Tuning an antibody against the GOLD domain of endoplasmic reticulum vesicle protein 25

The target is the GOLD domain of endoplasmic reticulum vesicle protein 25 from Eremothecium gossypii, and the binder is an antibody Fv. All structures and outcomes here are computed predictions, with nothing measured at the bench.

Target sequence: PFCIRDFVEAGNQVVITMESDGRVGDGQVLSFYVIDSMGNEHRRKKNFAEKLNVAFTAPSSAVFDVCFENKAEAAGRSLMRNVEVNIES

Starting design: VH: QVQLVQSGAEVKKPGASVKVSCKASGYTFTSRSIHWVRQAPGQGLEWMGRIMPSSGYTKYAPRLQDRVTMTRDTSTSTVYMELSSLRSEDTAVYYCARTTVLIPKYWGQGTTVTVSS VL: DVVMTQSPLSLPVTLGQPASISCKSSQSLVDDNGINLLNWFQQRPGQSPRRLIYWASFRDSGVPDRFSGSGSGTDFTLKISRVEAEDVGVYYCMQNYEYPFTFGQGTRLEIK

In silico complex, binder last:
């Protein structure tokens, strides 16, 4: 997985967006998750291909890991070629 | 201090082509998409397309896709929009814009293109 | 293409009074994460567009809190709680749910 880590204060809005040069049906199977330094999972989405738009409010101050993975890489299929990921808080 | 600076105004005849440049600064050029939006005099906004500067991958508005080409030069942090087979209705101000959250946010100053016979 | 329809197209308002602008889309703009991909821009005379609100209700930094956005699905509203002289301009909604991105026709706000 590819992960971005940042400290976020409680009450701050975390906004995550992603767009890739892939498309539905090209063999890419993306998933993402957000886990904080206390082990709490805040968001998870599986089986998407092209884009992601997510927002949540940090319920506590912690380090947040925002991770993306492509199941096609584990299966030896073609990889996601280009991904534009934006994380804002 | 994200900044997008566009090339100067153009006057063209019908049938010609125009190429407008948009030089980006103040951020990592390949990290965000750049969109092009135009506005005919007294009219609303029309989305033309976008380019992902890291790959050069583009999406164009279907109404323009046979006439528009967007390219980038990563060594100069510049994107280009070329519109061919110009018509009088292509007279407009052309804007480039960098996104946040995949939505245009930081806009260039606009480039006026006038197509007249 | 998703058609965006704004009303009214012309909105004269007395200084200090509220203003409300409607934007309706020809299809739902809610993605599978519950995000409404509807955005509002302001264009003052002679200037480039300025993003005010993204995802229906998220106000950009530097945008006064008298601006608020609401709505979901196909029906969206931009409200200005107390119109000021600097608010004169044209307001556009825009969807980024699918390509091509499309704008409403614009609502011209003016002081009467």
């Amino acid at each position: 997985p590819f992960c971005i880590r940042d400290f976020v204060e409680a009450g701050n809005q975390v906004v995550i967006t992603m767009e890739s040069d892939g498309r539905v049906g090209d063999g890419q199977v993306l998933s993402f998750y957000v886990i904080d330094s206390m082990g709490n999972e805040h968001r998870r989405k599986k089986n998407f291909a092209e884009k992601l738009n997510v927002a949540f409010t940090a319920p506590s101050s912690a380090v947040f890991d925002v991770c993306f993975e492509n199941k096609a890489e584990a299966a030896g299929r073609s990889l996601m070629r280009n991904v534009e990921v934006n994380i804002e808080s | 201090q994200v900044q997008l600076v566009q090339s100067g105004a153009e006057v063209k005849k019908p049938g010609a082509s125009v190429k407008v440049s948009c030089k980006a600064s103040g951020y990592t050029f390949t990290s965000r998409s750049i969109h092009w939006v135009r506005q005919a005099p007294g009219q609303g906004l029309e989305w033309m397309g976008r380019i992902m500067p890291s790959s050069g991958y583009t999406k164009y508005a279907p109404r323009l896709q046979d006439r528009v080409t967007m390219t980038r030069d990563t060594s100069t942090s510049t994107v280009y929009m070329e519109l061919s087979s110009l018509r009088s209705e292509d007279t407009a101000v052309y804007y480039c814009a960098r996104t946040t959250v995949l939505i245009p946010k930081y806009w260039g100053q606009g480039t006026t293109v006038t197509v007249s016979s | 293409d998703v058609v965006m329809t704004q009303s009214p197209l012309s909105l004269p308002v007395t200084l200090g009074q509220p203003a409300s602008i409607s934007c309706k889309s020809s299809q739902s703009l809610v993605d599978d994460n519950g995000i409404n991909l509807l955005n509002w821009f302001q264009q003052r005379p002679g200037q480039s567009p300025r993003r005010l609100i993204y995802w229906a209700s998220f106000r950009d930094s530097g945008v006064p809190d008298r601006f608020s956005g609401s709505g979901s699905g196909t029906d969206f509203t931009l409200k200005i709680s107390r119109v000021e002289a600097e608010d004169v301009g044209v307001y556009y909604c825009m969807q980024n749910y699918e390509y091509p991105f499309t704008f409403g026709q614009g609502t011209r706000l003016e002081i009467k």

Antibody residues carry H: or L: for the heavy or light chain, and target residues have no prefix. Numbering runs sequentially along each chain.

The starting design sits mostly on the target's strands. H:Val101 and H:Leu102 rest on Thr17, while L:Trp55 covers Val15, Thr17, Asn53 and Val54. The heavy chain faces the acidic Glu19, Asp21 and Glu84, with H:Arg50 forming a salt bridge to Glu19. The light chain reaches the basic Lys45 and Lys51. Each mutant is compared with the baseline, the best design up to that point.

Mutant 1. Histidine goes in place of H:Leu102, which lies against Thr17 and Glu19 from CDR-H3. Predicted binding is reduced, and leucine stays. Histidine keeps those neighbours, adds Met18 and hydrogen-bonds to the Glu84 backbone. The cost of burying a polar ring may outweigh the added contacts.

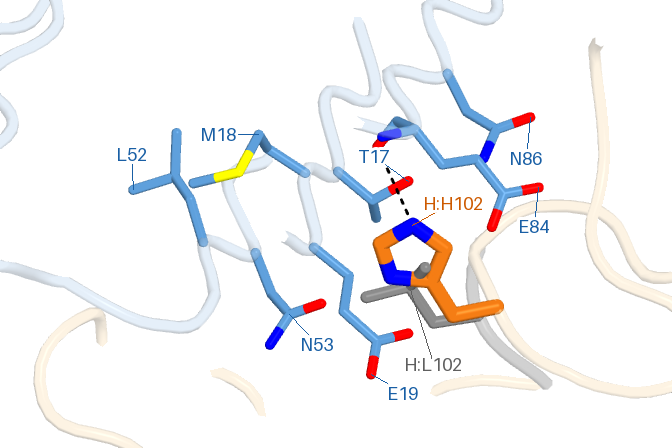
Histidine (orange) in place of H:Leu102 (gray), with target residues including Thr17, Glu19 and Glu84 in blue. The close-ups each come from a single predicted structure, whose polar contacts are dashed; the text goes by what most predictions agree on, which may be fewer bonds.

Mutant 2. The replacement is alanine in place of L:Tyr54, a framework residue that grazes Val15. The modelled interaction probably gets weaker, so tyrosine is retained. Alanine makes no lasting contact, and elsewhere H:Ser33 loses its hydrogen bonds to Glu84 and L:Asp32 its salt bridge to Lys45. The ring may help set how the antibody sits.

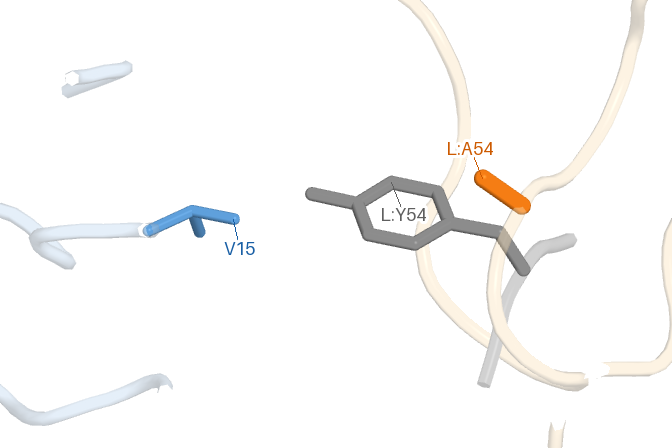
Alanine in place of L:Tyr54, shown with Val15.

Mutant 3. This mutant has histidine in place of H:Tyr57, which rests on Asp21, and lysine in place of L:Ile35, which rests on Asn53. Predicted binding is essentially unchanged, and neither is adopted. Both keep the old partners, while histidine hydrogen-bonds to Asn82 and lysine extends to Val54. The new hydrogen bond may simply replace one to water.

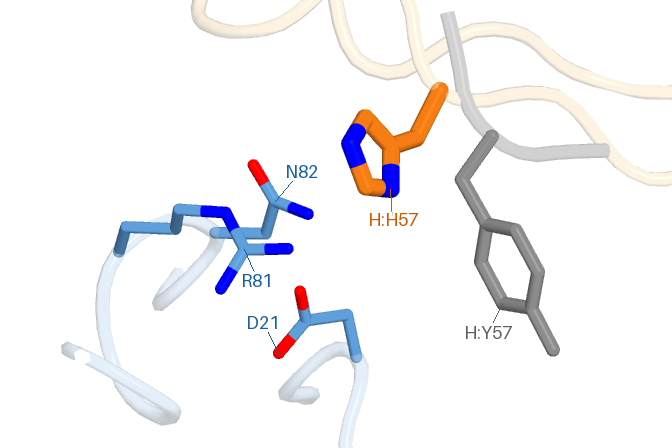
Histidine in place of H:Tyr57, with Asp21, Arg81 and Asn82.

Mutant 4. In CDR-L1, tyrosine stands in place of L:Asp32, the salt-bridge partner of Lys45. This is predicted to be harmful and is dropped. Tyrosine leans on Lys45 and hydrogen-bonds to the Lys51 backbone, while H:Ser33 shifts from Glu84 to Asn82. A neutral ring seems a poor substitute for a negative charge beside these lysines.

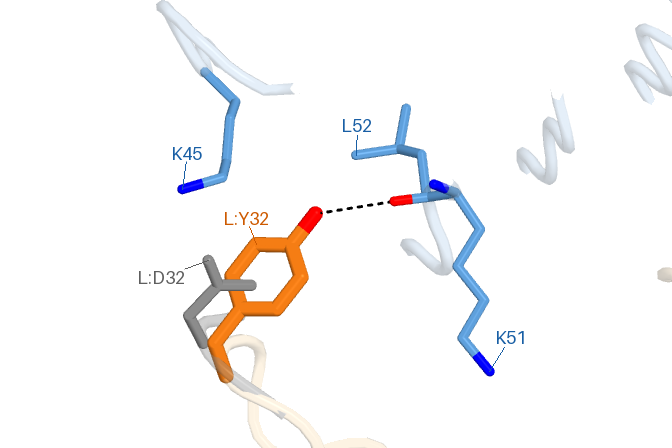
Tyrosine in place of L:Asp32, with Lys45, Lys51 and Leu52.

Mutant 5. Arginine goes in place of H:Thr100, which only brushes Glu88. The replacement is predicted to be harmless but no help, so the baseline stands. Arginine forms a salt bridge with Glu88, but hydrogen bonds from H:Arg32 to Asn86 and from H:Ser33 to Glu84 disappear as those residues find other contacts. The gains and losses plausibly cancel.

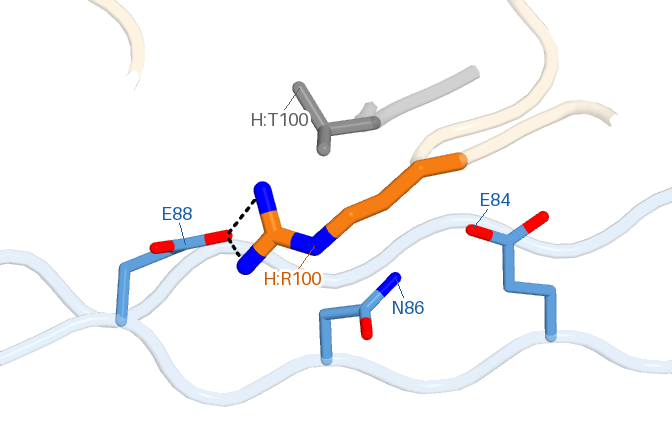
Arginine in place of H:Thr100, with Glu84, Asn86 and Glu88.

Mutant 6. CDR-H1 receives lysine in place of H:Ser31, which skims Glu84, and tyrosine in place of H:Ser33, which hydrogen-bonds to it. The modelled interaction holds about level, and both serines stay. Tyrosine lies against Glu19 and Asn82, and lysine just reaches Asn82. New salt bridges, H:Arg32 to Glu84 and H:Arg50 to Asp21, may offset the lost hydrogen bonds.

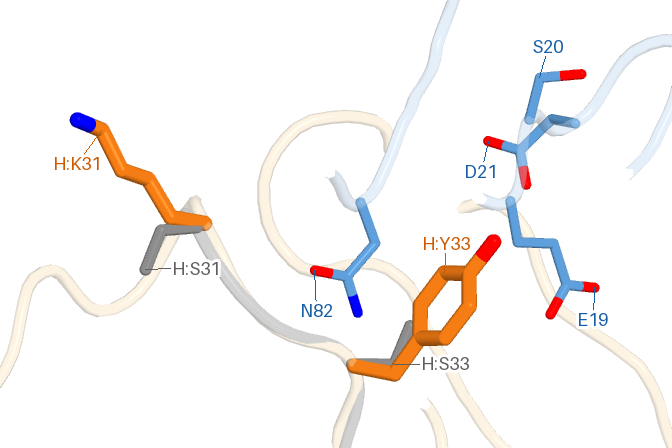
Tyrosine in place of H:Ser33 and lysine in place of H:Ser31, with Glu19, Asp21 and Asn82 and the old binder laid onto the new pose.

Mutant 7. Here arginine is in place of H:Ser33, the Glu84 partner, and histidine in place of L:Trp55, which spans Val15, Thr17, Asn53 and Val54. Predicted binding hardly moves, and the pair is set aside. Arginine forms salt bridges with Glu19, Asp21 and Glu84, whereas histidine only grazes the patch tryptophan covered. A gain in charge pairing could be masking lost packing, though neither replacement is tested alone.

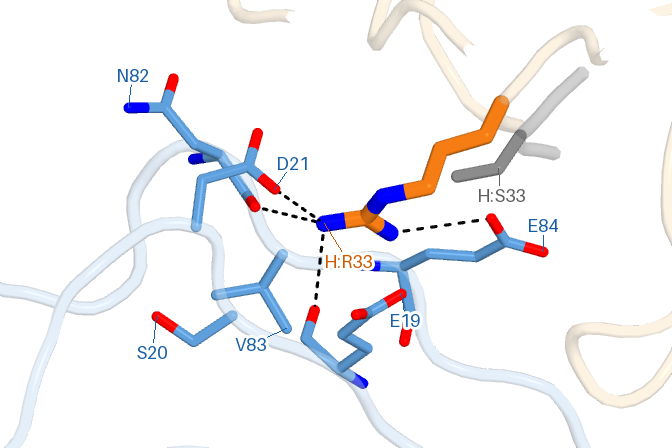
Arginine in place of H:Ser33, with target residues including Glu19, Asp21 and Glu84.

Mutant 8. Aspartate goes in place of H:Tyr57, which contacts Asp21, and tyrosine in place of L:Phe58, which contacts Gln13 and Ala55. The modelled interaction gets stronger, and both enter the baseline. Aspartate remains against Asp21, the new tyrosine keeps Gln13 but not Ala55, and H:Leu102 gains Met18. These contacts do not readily explain the gain or show which replacement supplies it.

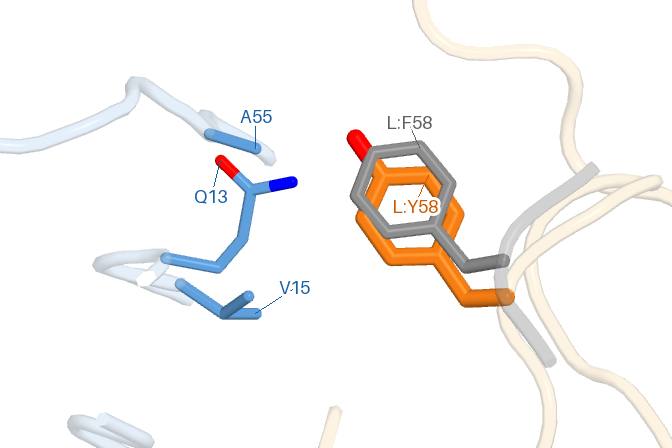
Tyrosine in place of L:Phe58, with Gln13, Val15 and Ala55.

Mutant 9. The replacement is glutamine in place of L:Ile35, which sits against Asn53. With predicted binding about the same, isoleucine stays. Glutamine makes the same contact, suggesting that this spot accepts polar and nonpolar side chains alike, as the lysine in mutant 3 also hints.

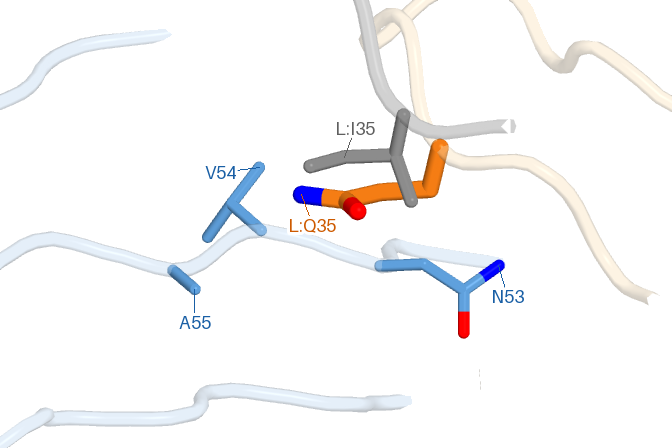
Glutamine in place of L:Ile35, with Asn53, Val54 and Ala55.

Mutant 10. In CDR-L2, asparagine stands in place of L:Trp55, the cover over Val15, Thr17, Asn53 and Val54. The modelled interaction gets weaker, so tryptophan is kept. Asparagine scarcely reaches Val15 and Asn53, and light-chain hydrogen bonds to Asn53 and Lys51 are lost. This patch appears to favor a broad ring, which fits mutant 7 if arginine compensates there.

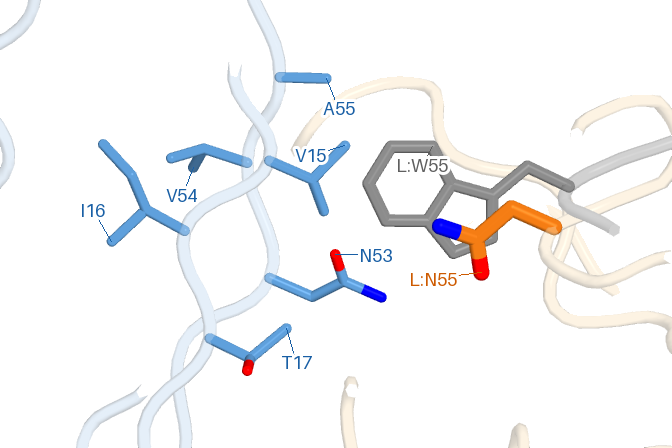
Asparagine in place of L:Trp55, with target residues including Val15, Thr17, Asn53 and Val54.

Mutant 11. Lysine goes in place of H:Thr30, which has no stable contact with the target. Predicted binding is effectively unchanged, and the baseline stays as it is. Lysine finds no steady partner either, which probably explains the lack of effect.

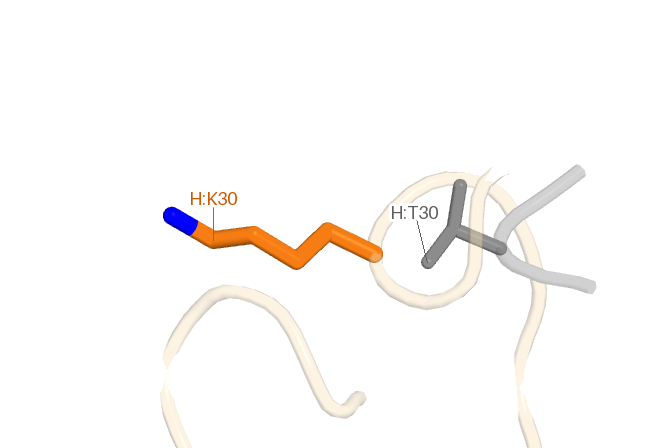
Lysine in place of H:Thr30, with no target residue near enough to draw.

Mutant 12. This mutant has glycine in place of H:Leu102, which now rests on Thr17, Met18 and Glu19. Predicted binding is slightly reduced, and leucine remains. Glycine only brushes Thr17 and Asn86. Taken with mutant 1, this suggests that a nonpolar side chain suits the site better than a gap or a polar ring.

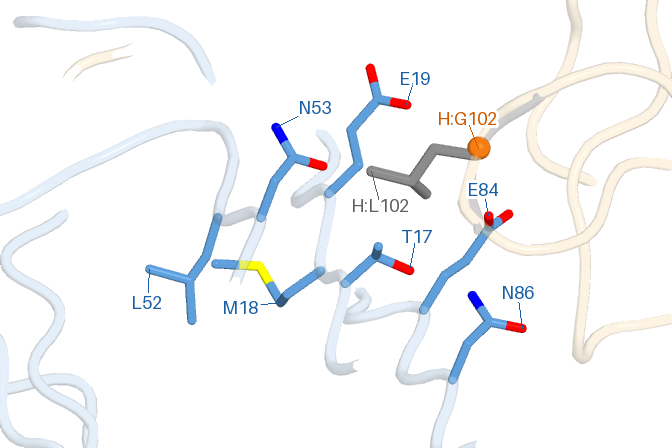
Glycine in place of H:Leu102, with target residues including Thr17, Met18 and Glu19.

Mutant 13. Lysine goes in place of H:Thr30, which lacks a steady partner, and also in place of H:Thr100, which skims Glu88. The combination is predicted to be helpful and becomes the baseline. H:Lys30 lightly touches Asn82, and H:Lys100 is similarly loose against Glu84 and Asn86, so direct contacts explain little. Longer-range attraction to the acidic surface is possible. However, neither H:Lys30 nor H:Arg100 helps alone, so the gain may depend on lysine at H:100 or on the pairing.

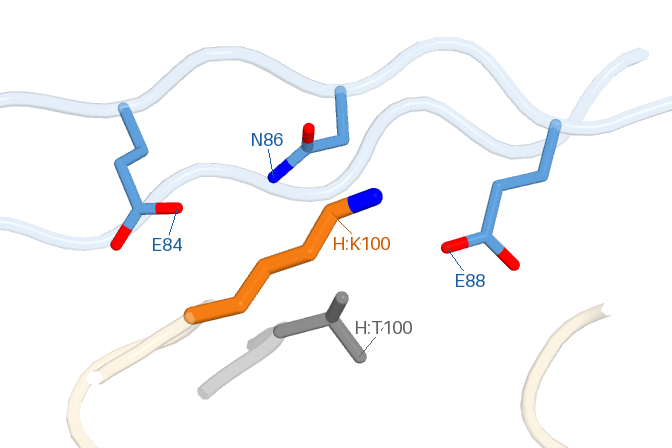
Lysine in place of H:Thr100, with Glu84, Asn86 and Glu88.

Mutant 14. CDR-H2 receives tryptophan in place of H:Asp57, which in this baseline touches Asp21 and forms a salt bridge with Arg23. Predicted binding is reduced, so aspartate stays. Tryptophan spreads over Glu19, Ser20, Asp21 and Asn82 but gives up the salt bridge, and H:Arg32 swings from Glu84 to Glu88. The wider coverage apparently cannot repay the lost charge pair and the rearrangement.

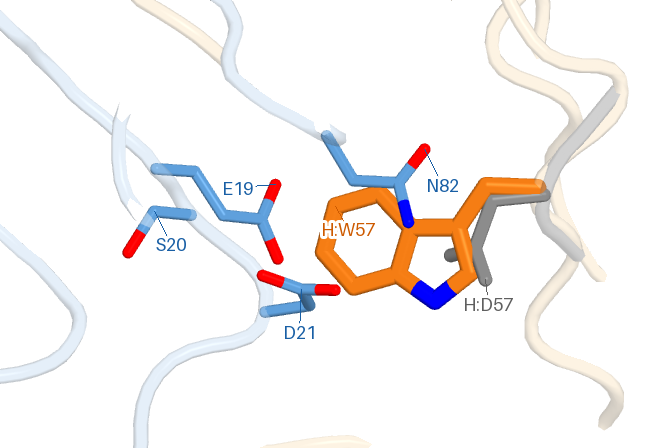
Tryptophan in place of H:Asp57, with Glu19, Ser20, Asp21 and Asn82 and the old binder laid onto the new pose.

Mutant 15. In CDR-L3, threonine stands in place of L:Tyr99, which hydrogen-bonds to Glu19. Predicted binding is improved, and threonine joins the baseline. It makes no lasting target contact itself. Elsewhere, the H:Thr58 backbone hydrogen-bonds to Arg23, while H:Lys59 lies against Arg23 and pairs with Glu50. Removing the bulky ring may let CDR-H2 settle closer to these target loops.

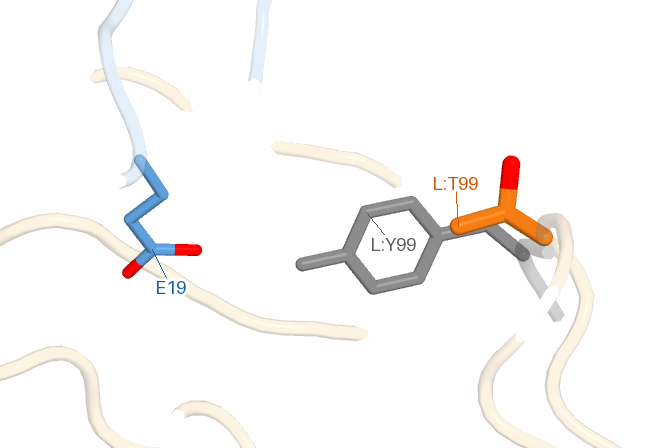
Threonine in place of L:Tyr99, shown with Glu19.

Mutant 16. Glutamine goes in place of H:Lys100, which grazes Glu84 and Asn86, and leucine in place of L:Val30, which has no steady contact. The pair is predicted to be harmless, without benefit, and is not carried forward. Glutamine grazes the same residues and leucine stays off the target. This suggests that a positive charge at H:100 is not essential.

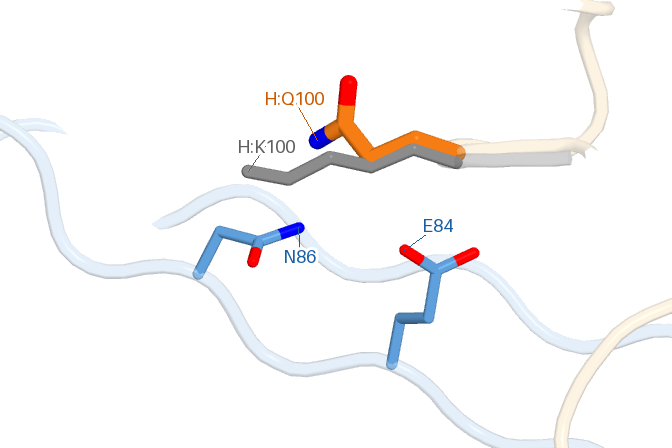
Glutamine in place of H:Lys100, with Glu84 and Asn86.

The best design overall is mutant 15, with predicted binding far better than at the start and a confidently modelled interface. It carries the replacements H:Lys30, H:Asp57, H:Lys100, L:Tyr58 and L:Thr99.

Final design: VH: QVQLVQSGAEVKKPGASVKVSCKASGYTFKSRSIHWVRQAPGQGLEWMGRIMPSSGDTKYAPRLQDRVTMTRDTSTSTVYMELSSLRSEDTAVYYCARTKVLIPKYWGQGTTVTVSS VL: DVVMTQSPLSLPVTLGQPASISCKSSQSLVDDNGINLLNWFQQRPGQSPRRLIYWASYRDSGVPDRFSGSGSGTDFTLKISRVEAEDVGVYYCMQNYETPFTFGQGTRLEIK

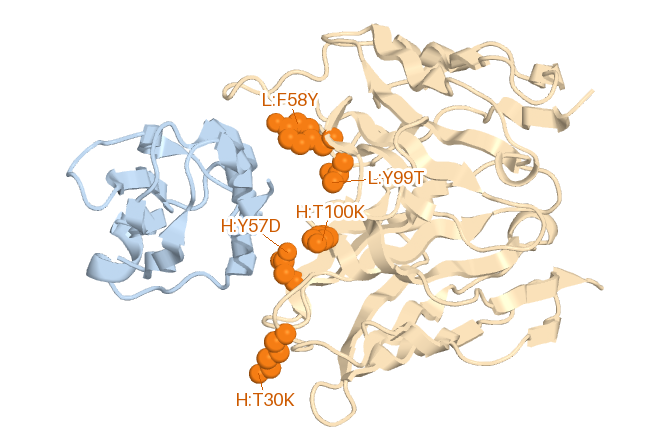
The whole final complex, with the target pale blue, the binder pale orange and side chains that differ from the start as orange spheres.

For this target, the predictions favor nonpolar cover on the strands: a broad aromatic at L:55 over Val15, Thr17, Asn53 and Val54, and an aliphatic side chain at H:102 against Thr17, Met18 and Glu19. Around that core they favor matched charges, with aspartate at L:32 for Lys45 and at H:57 for Arg23. In the final model, H:Arg32, H:Arg50 and H:Lys59 also pair with Glu84, Glu19 and Glu50, respectively. The smaller threonine is preferred to tyrosine at L:99, and L:35 appears tolerant. L:Tyr58 and the lysines at H:30 and H:100 are supported only as parts of paired replacements.

The predictions argue against putting aromatics in place of those aspartates, shrinking L:Trp55, putting histidine or glycine at H:102, and probably trimming the framework residue L:Tyr54. They also give no reason to chase contacts for their own sake, since a side chain that touches more of this target can still weaken the modelled interaction.